The target is the translation elongation factor EFTu/EF1A C-terminal domain-containing protein from a Flavobacteriales bacterium.

Target sequence: MSTSSEIFAQIAFLSTKNGGRSVPFGQGFSPKLVFDSSPCEYFTIFNLSDSDTLFPGDQIKLQLQIKGNPGIHLHKGASFILLEGQRTIGSGTIMDILSEQ

Starting nanobody, numbered sequentially along the chain: QVQLVESGGGLVQAGGSLRLSCAASGRTFSKNMLGWFRQAPGKEREFVAAIRASNGRTYYADSVKGRFTISRDNAKNTVYLQMNSLKPEDTAVYYCAADDIRILNPSTEELYDYWGQGTQVTVSS

The predicted pose of the binder on its target:
């Protein structure tokens, strides 16, 4: 059975010039998340509306899901990076944790 | 200094209508999420409605859909909440809110950066 957590996060996406994506992304975007405190990779699901488009260099606040069980690494204030394959595309901080299942 | 000031509250009979205004100052909010929340005595603050000013997309709590309408006037830097068919359970202090960093979840009060002081709406039976 899978485990998941709903969180509020603030995220800054790397600009294209700083090594981020070269194209926008939207609903269905599902990067891997890695906490600064652990090498483990976690799948994510972003809660984007059907009209939301994210751009390299954007800073946003949103609700998203983290799949799996990060244990002690998941806490308010925790820092993380986002990966698309092996490419770092952004970084963020946990603002709050809504639920863990 | 950013300020949000609500007005238009008051006492109204059940079945009646009120229009709330939220005047924003200190900066232009033409691209922001602008929202209304309410708090009844002894209850947690709850989402009512929001509008994304850049494209006019609106969001409503289920309890107010079909009765309340949110709108904006970017030239006046003002958002409105038209409340029709009011019920006693709509009695609350109504708060206006706006983001600074773009939010994608309009019903989530924790994501909003600026808040007004509130205006009282009382609906008598």
């Amino acid at each position: 059975m899978s485990t998941s957590s709903e969180i509020f996060a603030q995220i800054a996406f790397l600009s294209t010039k700083n090594g981020g994506r070269s194209v926008p992304f939207g609903q269905g975007f599902s990067p891997k998340l890695v906490f600064d405190s652990s090498p483990c990779e976690y799948f994510t699901i972003f809660n984007l509306s059907d009209s939301d488009t994210l751009f390299p260099g954007d800073q946003i606040k949103l609700q998203l899901q983290i799949k799996g069980n990060p244990g002690i690494h998941l806490h308010k204030g925790a820092s993380f990076i986002l990966l698309e394959g092996q490419r770092t595309i952004g970084s963020g901080t946990i603002m709050d944790i809504l639920s863990e299942q | 200094q950013v300020q949000l000031v609500e007005s238009g509250g008051g006492l109204v009979q059940a079945g009646g209508s009120l229009r709330l205004s939220c005047a924003a100052s200190g900066r232009t909010f033409s691209k922001n999420m602008l929202g209304w929340f309410r708090q009844a005595p002894g209850k947690e603050r709850e989402f009512v409605a929001a509008i994304r000013a850049s494209n006019g997309r609106t969001y409503y709590a289920d309890s107010v859909k079909g009765r309340f309408t949110i709108s904006r006037d970017n030239a006046k830097n003002t958002v409105y909440l038209q409340m029709n068919s009011l019920k006693p359970e709509d009695t609350a202090v109504y708060y206006c809110a706006a983001d600074d960093i773009r939010i994608l979840n309009p019903s989530t009060e924790e994501l909003y950066d600026y808040w007004g002081q509130g205006t009282q709406v009382t609906v008598s039976s």

All structures and binding changes here are computed, and none is confirmed by measurement.

All told, the Arg57Ser variant is predicted to bind the target more strongly, and it becomes the running best. The starting nanobody has no reliable placement on the target, whereas this one settles against it through CDR3. Ser57, in CDR2, makes no lasting contact itself, so the contacts do not explain the gain.

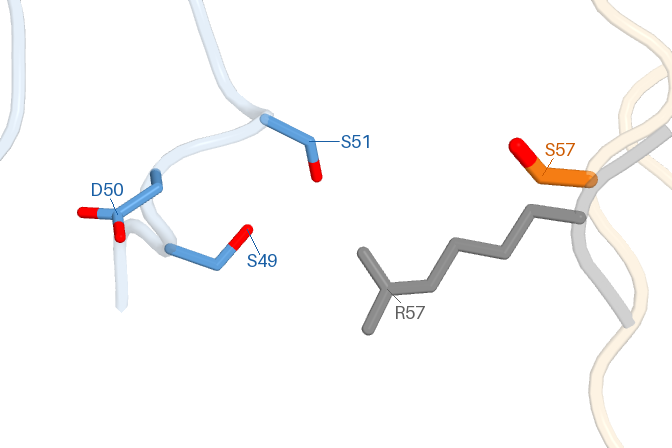
Arg57Ser near the target's Ser49, Asp50 and Ser51, with the old side chain in gray, the new one in orange and target residues in blue. Throughout, dashed lines are the polar contacts of just the one model drawn; the description keeps to bonds found in a majority of the models.

For Leu104Pro, in CDR3, the predicted direction of binding is steeply downward. Leu104 rests against the target's Leu54 and Leu62 and forms a backbone-to-backbone hydrogen bond with its Lys61. With proline, the model cannot place the nanobody reliably. Proline has no backbone NH and restricts the shape of the chain, so it plausibly disrupts that pairing.

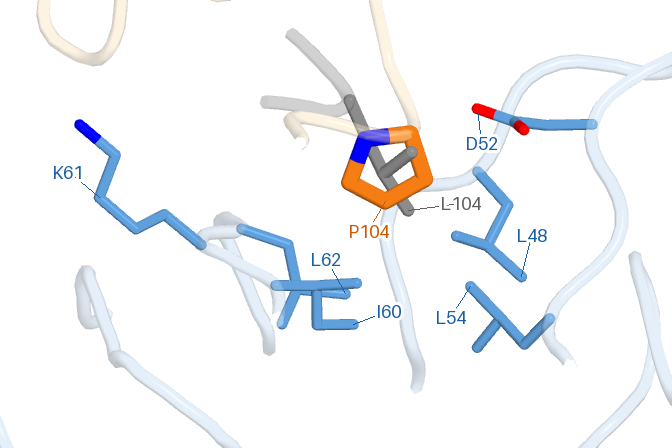
Leu104Pro with the target's Leu54, Ile60, Lys61 and Leu62.

The variant with Ile101Leu and Leu111Ala, both in CDR3, is predicted to show weaker binding than the running best. Ile101 lies across the target's strand residues Gln10, Gln59, Ile60 and Lys61, but leucine reaches only Gln10 and Lys61. Leu111 touches the target's Phe8, Lys61, Leu62 and Met95, while alanine keeps just Phe8 and a hydrogen bond from its backbone to Lys61. The binder's Asp99 gains a salt bridge to Lys61, but its Glu110 comes near the like-charged target Asp96. Thinner packing is a likely cause, though neither swap can be singled out.

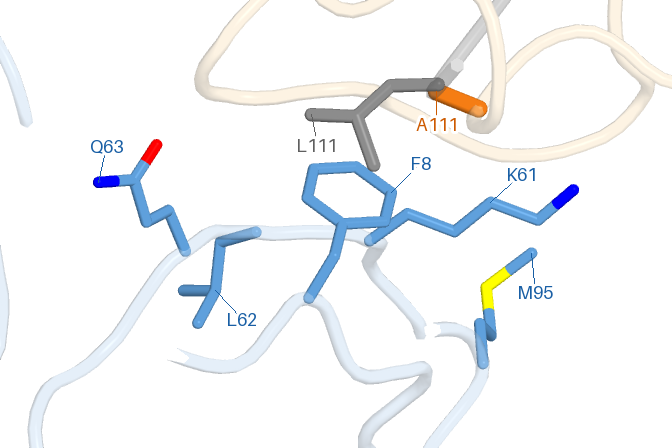
Leu111Ala with the target's Phe8, Lys61, Leu62 and Met95.

What happens to predicted binding with Arg102Asn is that it drops sharply. Arg102, in CDR3, does several jobs on the target: it forms a salt bridge with Asp58, hydrogen bonds to the backbone of Thr53, leans on Ile60 and pairs its own backbone with that of Lys61. The asparagine variant has no dependable pose. A short, neutral side chain probably cannot stand in for arginine's reach and charge.

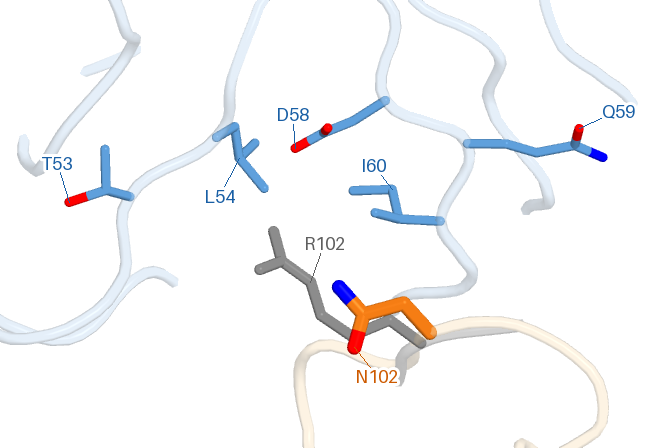
Arg102Asn with the target's Thr53, Asp58 and Ile60.

The sequence containing Arg102Pro and Glu110Lys, also in CDR3, binds the target more loosely in the model. Pro102 keeps the backbone bond with the target's Lys61 but gives up the contacts with Thr53, Asp58 and Ile60, and the binder's Leu104 slips off target Leu54. Lys110 still touches the target's Phe8, as glutamate does, and adds a salt bridge with Asp96. The new charge pair looks favorable, but apparently does not make up for the missing arginine.

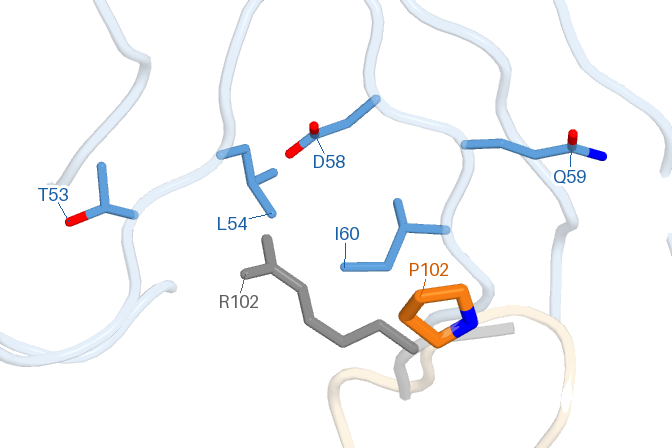
Arg102Pro with the target's Thr53, Asp58 and Ile60.

Together, the CDR3 swaps Thr108Ser and Leu111Tyr severely compromise predicted affinity for the target. Thr108 and Leu111 both lean on the target's Phe8, and after the swaps no trustworthy pose remains. Serine removes a methyl group from this largely nonpolar patch and tyrosine brings in a hydroxyl, and either could be responsible.

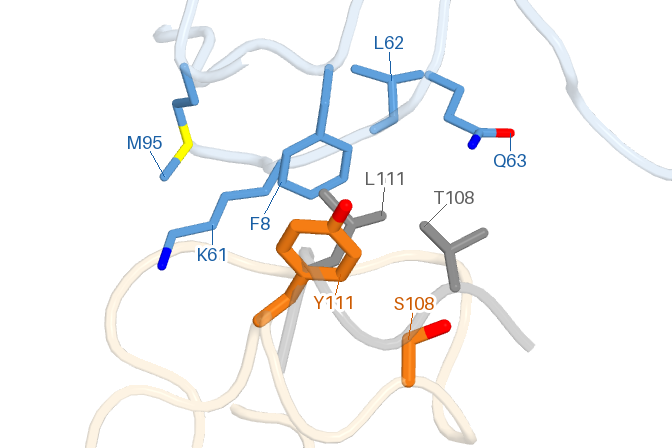
Leu111Tyr and Thr108Ser with the target's Phe8, Lys61, Leu62 and Met95.

All told, the variant with Arg102Lys and Leu104Ser is expected to bind far more weakly. Its position on the target is uncertain. Lysine keeps the positive charge that faces the target's Asp58 but lacks arginine's broad hydrogen-bonding head, and serine offers little to the target's Leu54 and Leu62. The result cannot tell us whether lysine alone would be tolerated.

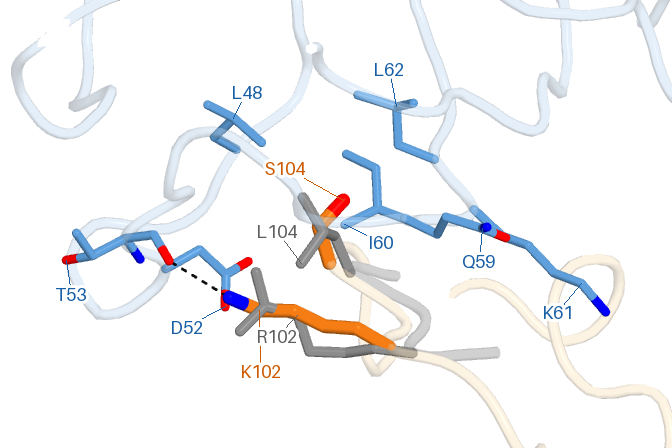
Arg102Lys and Leu104Ser with the target's Thr53, Ile60, Lys61 and Leu62.

For Ile103Arg with Leu104Tyr, the computed direction of binding is sharply downward. Ile103, in CDR3, lies against the target's Lys61, so an arginine there could bring like charges together. Tyrosine may also be too bulky for the space Leu104 fills. The model finds no settled pose in which to check either idea.

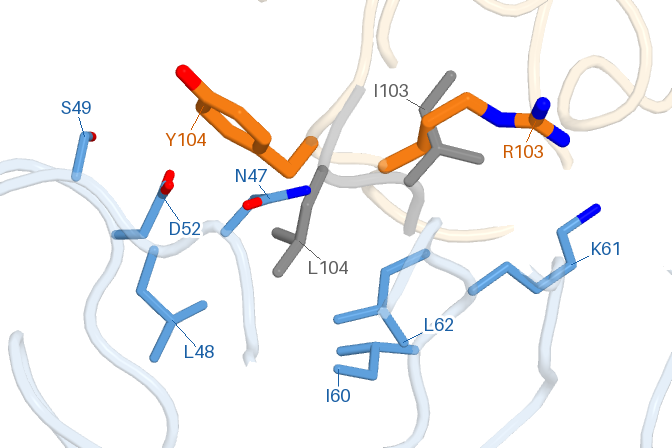
Leu104Tyr and Ile103Arg, laid onto the earlier design's pose, with the target's Asp52, Ile60, Lys61 and Leu62.

The Leu104Ile variant is predicted to bind more strongly than the running best, and it takes over that role. Isoleucine keeps leucine's contacts with the target's Leu54 and Leu62 and the backbone bond with Lys61, and it also reaches Asp52 and Ile60. Next door, the binder's Asn105 gains a hydrogen bond to the backbone of target Asn47. The two side chains are the same size, so shape is the likely reason. Isoleucine branches close to the backbone, which suits an extended chain lying along a target strand.

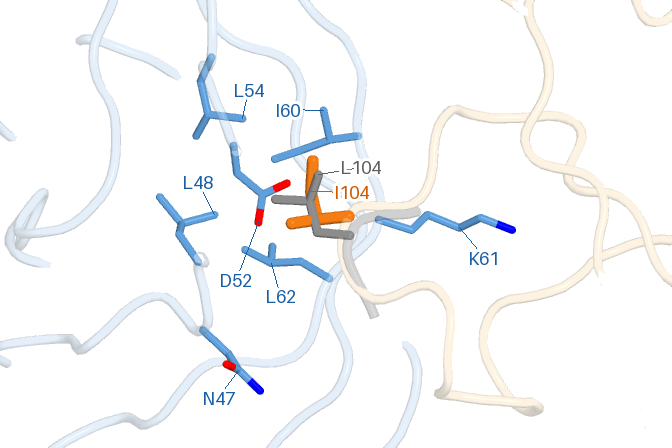
Leu104Ile with the target's Asp52, Leu54, Ile60 and Leu62.

With Ile101Leu and Ile104Arg, predicted binding goes a long way down. Both isoleucines sit against the target strand that carries Ile60, and without them the model cannot dock the nanobody with any certainty. Arginine puts a long, charged side chain in a mostly hydrophobic spot, which seems a poor match, although Ile101Leu may contribute too.

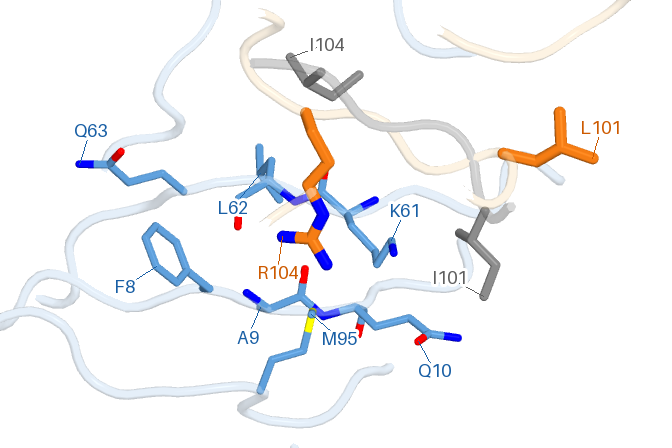
Ile104Arg and Ile101Leu, laid onto the earlier design's pose, with the target's Phe8, Gln10, Lys61 and Leu62.

The sequence containing Asn105Arg is modelled as binding the target much more loosely. Asn105, in CDR3, hydrogen bonds to the backbone of the target's Asn47, in a loop, and Gln63, in a strand. With arginine, no convincing pose is found. A compact amide seems suited to bridging these backbone groups, and the longer side chain probably overshoots them.

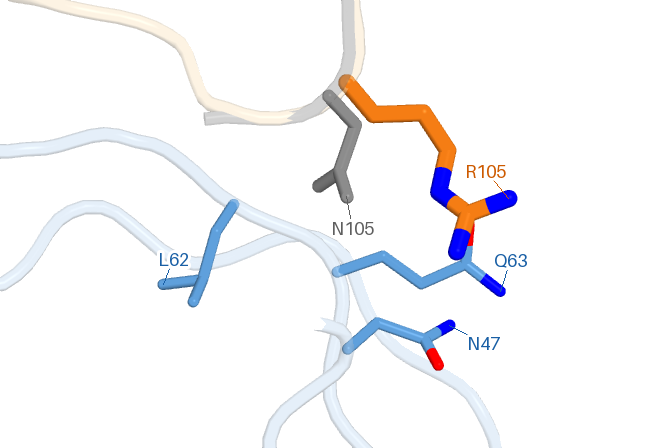
Asn105Arg with the target's Asn47, Leu62 and Gln63.

The pair Ile101Phe and Asn105Asp greatly compromises computed affinity. The nanobody again lacks a well-defined placement. A phenyl ring may not fit where Ile101 lies between the target's Gln10 and Lys61. Aspartate is about the size of asparagine but has no side-chain NH to donate to the target's backbone at Asn47 and Gln63, so both swaps are suspects.

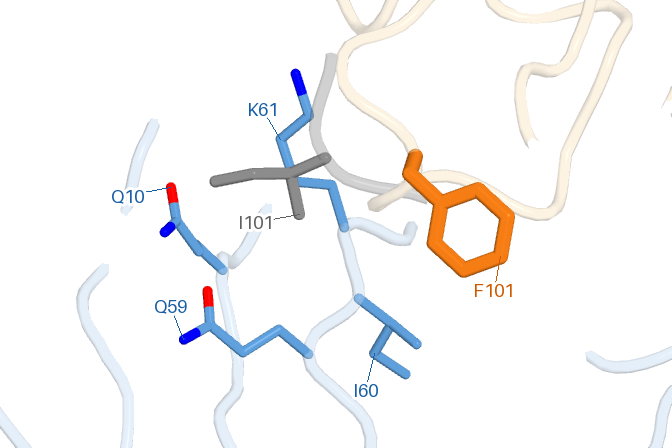
Ile101Phe, laid onto the earlier design's pose, with the target's Gln10, Gln59, Ile60 and Lys61.

All told, the variant with Ser57Arg and Arg102Pro is predicted to bind far more weakly. Ser57 has no regular contact to lose, while proline removes the side chain that holds the target's Thr53, Asp58 and Ile60. The earlier Pro102 variant keeps a pose and this one does not. The return of the starting Arg57 may therefore add to the damage, though the two variants also differ at positions 104 and 110.

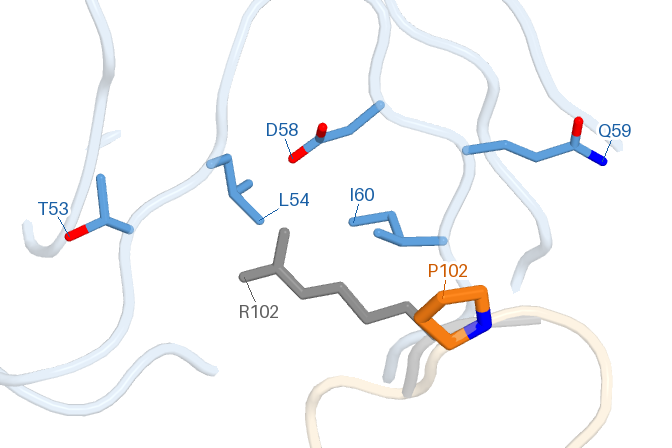
Arg102Pro with the target's Thr53, Leu54, Asp58 and Ile60.

For Glu110Lys with Leu111Phe, the predicted direction of binding is upward, and both swaps pass into the running best. Lys110 stays against the target's Phe8 and forms a salt bridge with Asp96, although it also comes near the positively charged Lys76. Phe111 keeps the contacts with the target's Phe8, Lys61 and Leu62 and extends to Met95, which leucine misses in the preceding running best. The binder's Ile104 lets go of target Asp52. Better charge matching and fuller packing may both help, but this variant does not separate them.

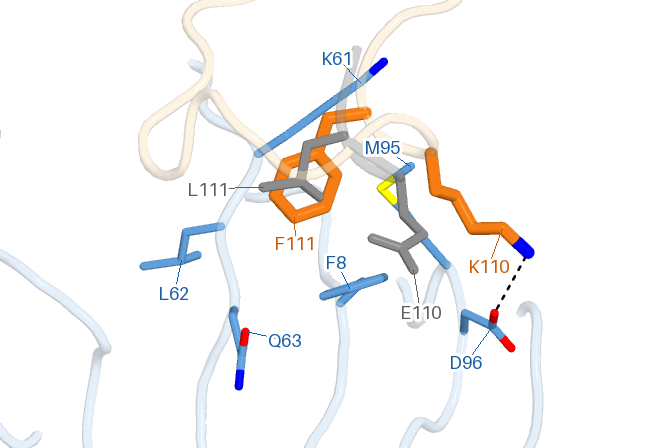
Leu111Phe and Glu110Lys with the target's Phe8, Lys61, Leu62, Met95 and Asp96.

The variant with Asp99Ser and Phe111Tyr is expected to bind much more weakly than the running best. At CDR3 position 99, a salt bridge with the target's Lys61 gives way to a hydrogen bond. Tyr111 keeps target Phe8 and the bond from its backbone to Lys61, but no longer nestles against Lys61, Leu62 or Met95. The binder's Thr108 also comes away from Phe8. The added hydroxyl may keep the ring from seating, and the lost charge pair could matter as well.

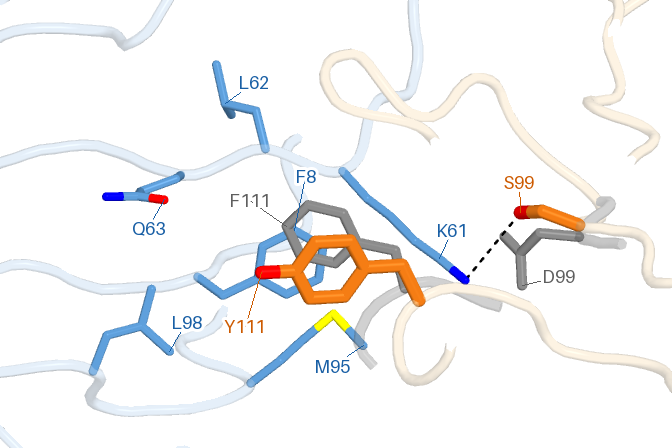
Phe111Tyr and Asp99Ser with the target's Phe8, Lys61, Leu62 and Met95.

With Arg102Leu and Phe111Gly, computed binding goes down. Leu102 still touches the target's Ile60 and pairs with the Lys61 backbone, but it cannot hold Asp58 or Thr53. Gly111 keeps only its hydrogen bond to Lys61. Elsewhere in the binder, the Ile101 backbone gains a bond to Lys61 and Ile103 meets target Phe8. The pose survives the loss of both large side chains, which suggests that backbone bonds do much to position the loop.

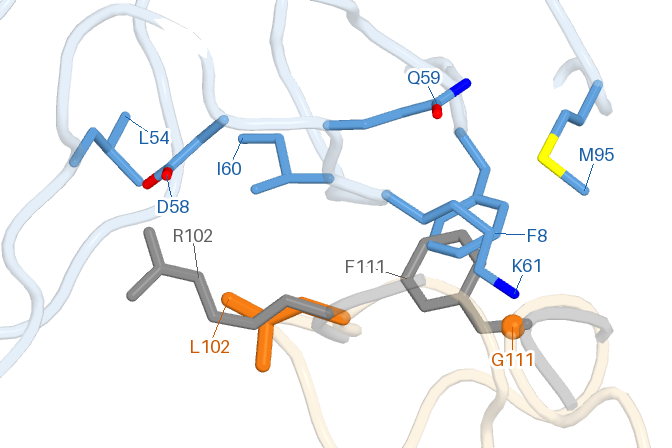
Arg102Leu and Phe111Gly with the target's Phe8, Asp58, Ile60, Lys61 and Met95.

The sequence containing Asp100Glu binds with about the same predicted tightness, and the swap is not carried forward. Although position 100 is in CDR3, neither side chain makes a consistent contact with the target. Lengthening it while keeping the charge presumably changes little at the interface.

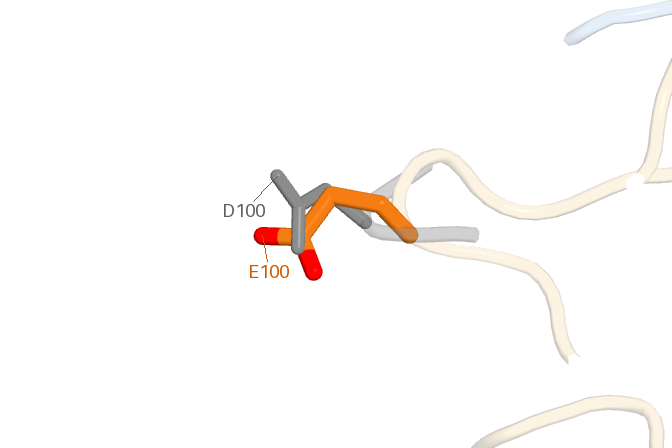
Asp100Glu, with no target residue close enough to be drawn.

The Phe111Leu swap compromises predicted affinity for the target. Leucine here touches the same target residues as phenylalanine (Phe8, Lys61, Leu62 and Met95), but the hydrogen bond from its backbone to Lys61 disappears. Because Lys110 stays in place, this variant shows that Phe111 contributes in its own right. The ring may fill the site more completely and steady the backbone.

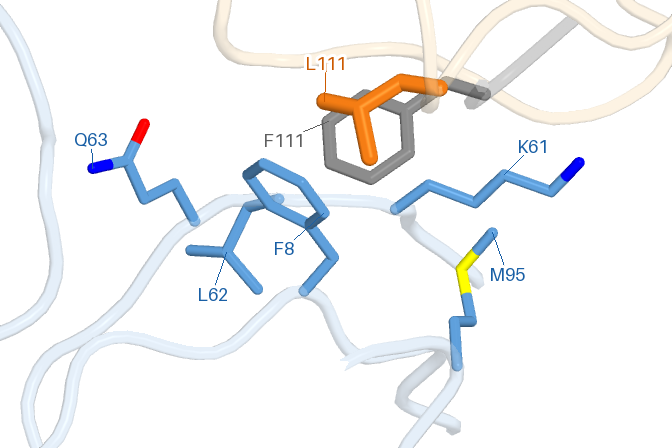
Phe111Leu with the target's Phe8, Lys61, Leu62 and Met95.

All told, the variant with Phe111Tyr and Asp113Tyr is expected to bind far more weakly. Asp113, in CDR3, forms a salt bridge with the target's Lys61 that tyrosine cannot replace, and the model loses its grip on where the nanobody sits. Every variant with Tyr111 fares much worse, but each carries another swap, so the case against the hydroxyl remains an inference.

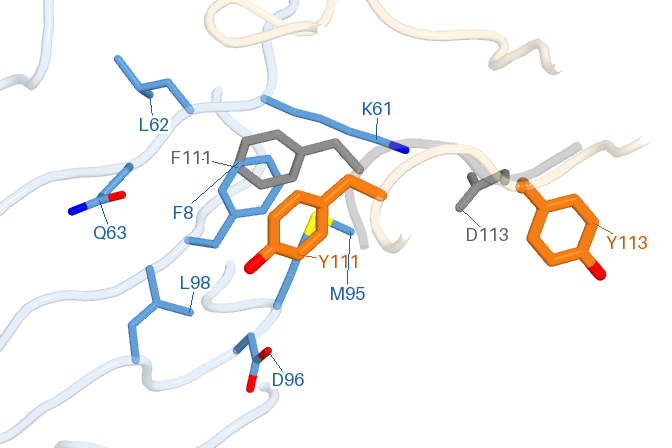
Phe111Tyr and Asp113Tyr with the target's Phe8, Lys61, Met95 and Asp96.

The best design overall carries Arg57Ser, Leu104Ile, Glu110Lys and Leu111Phe. It is predicted to bind far better than the starting nanobody, and its modelled interface is moderately confident.

Final sequence: QVQLVESGGGLVQAGGSLRLSCAASGRTFSKNMLGWFRQAPGKEREFVAAIRASNGSTYYADSVKGRFTISRDNAKNTVYLQMNSLKPEDTAVYYCAADDIRIINPSTEKFYDYWGQGTQVTVSS

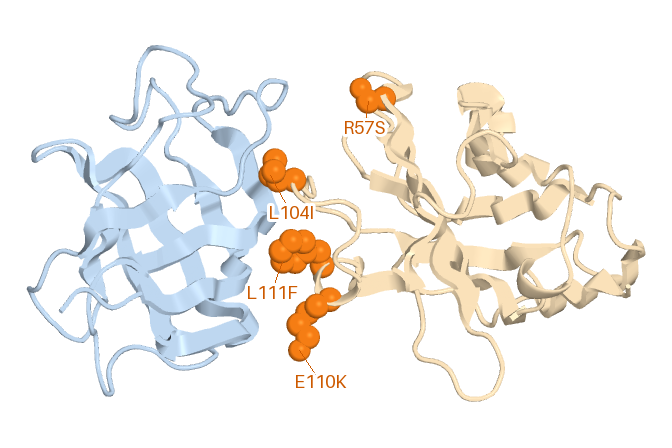
The whole final complex, with the target in pale blue, the binder in pale orange and the side chains that differ from the start as orange spheres.

The predictions favor a binder that lays CDR3 along the target strand from Asp58 to Gln63, with target Lys61 as the hub. That residue pairs with the backbone of binder positions 102 and 104, hydrogen bonds to the backbone of 111, and forms salt bridges with Asp99 and Asp113.

Around this core, the models prefer arginine at 102 for the target's Asp58 and Thr53, isoleucine at 104 for its Ile60 and Leu62, and asparagine at 105 for the backbone of its Asn47 and Gln63. At 111 they prefer phenylalanine, set against the target's Phe8, Leu62 and Met95. The binder's Ile101 along the strand, Thr108 on Phe8 and Lys110 facing Asp96 complete the interface, although none is tested alone. Outside it, serine is favored over arginine at 57, and position 100 accepts either acidic residue.

The predictions argue against replacing Arg102, putting proline at 104, putting arginine at 105 or shrinking Phe111. On the less direct evidence of paired swaps, they also discourage polar or bulky side chains at 104, tyrosine at 111, and removal of the acidic residues that flank the target's Lys61.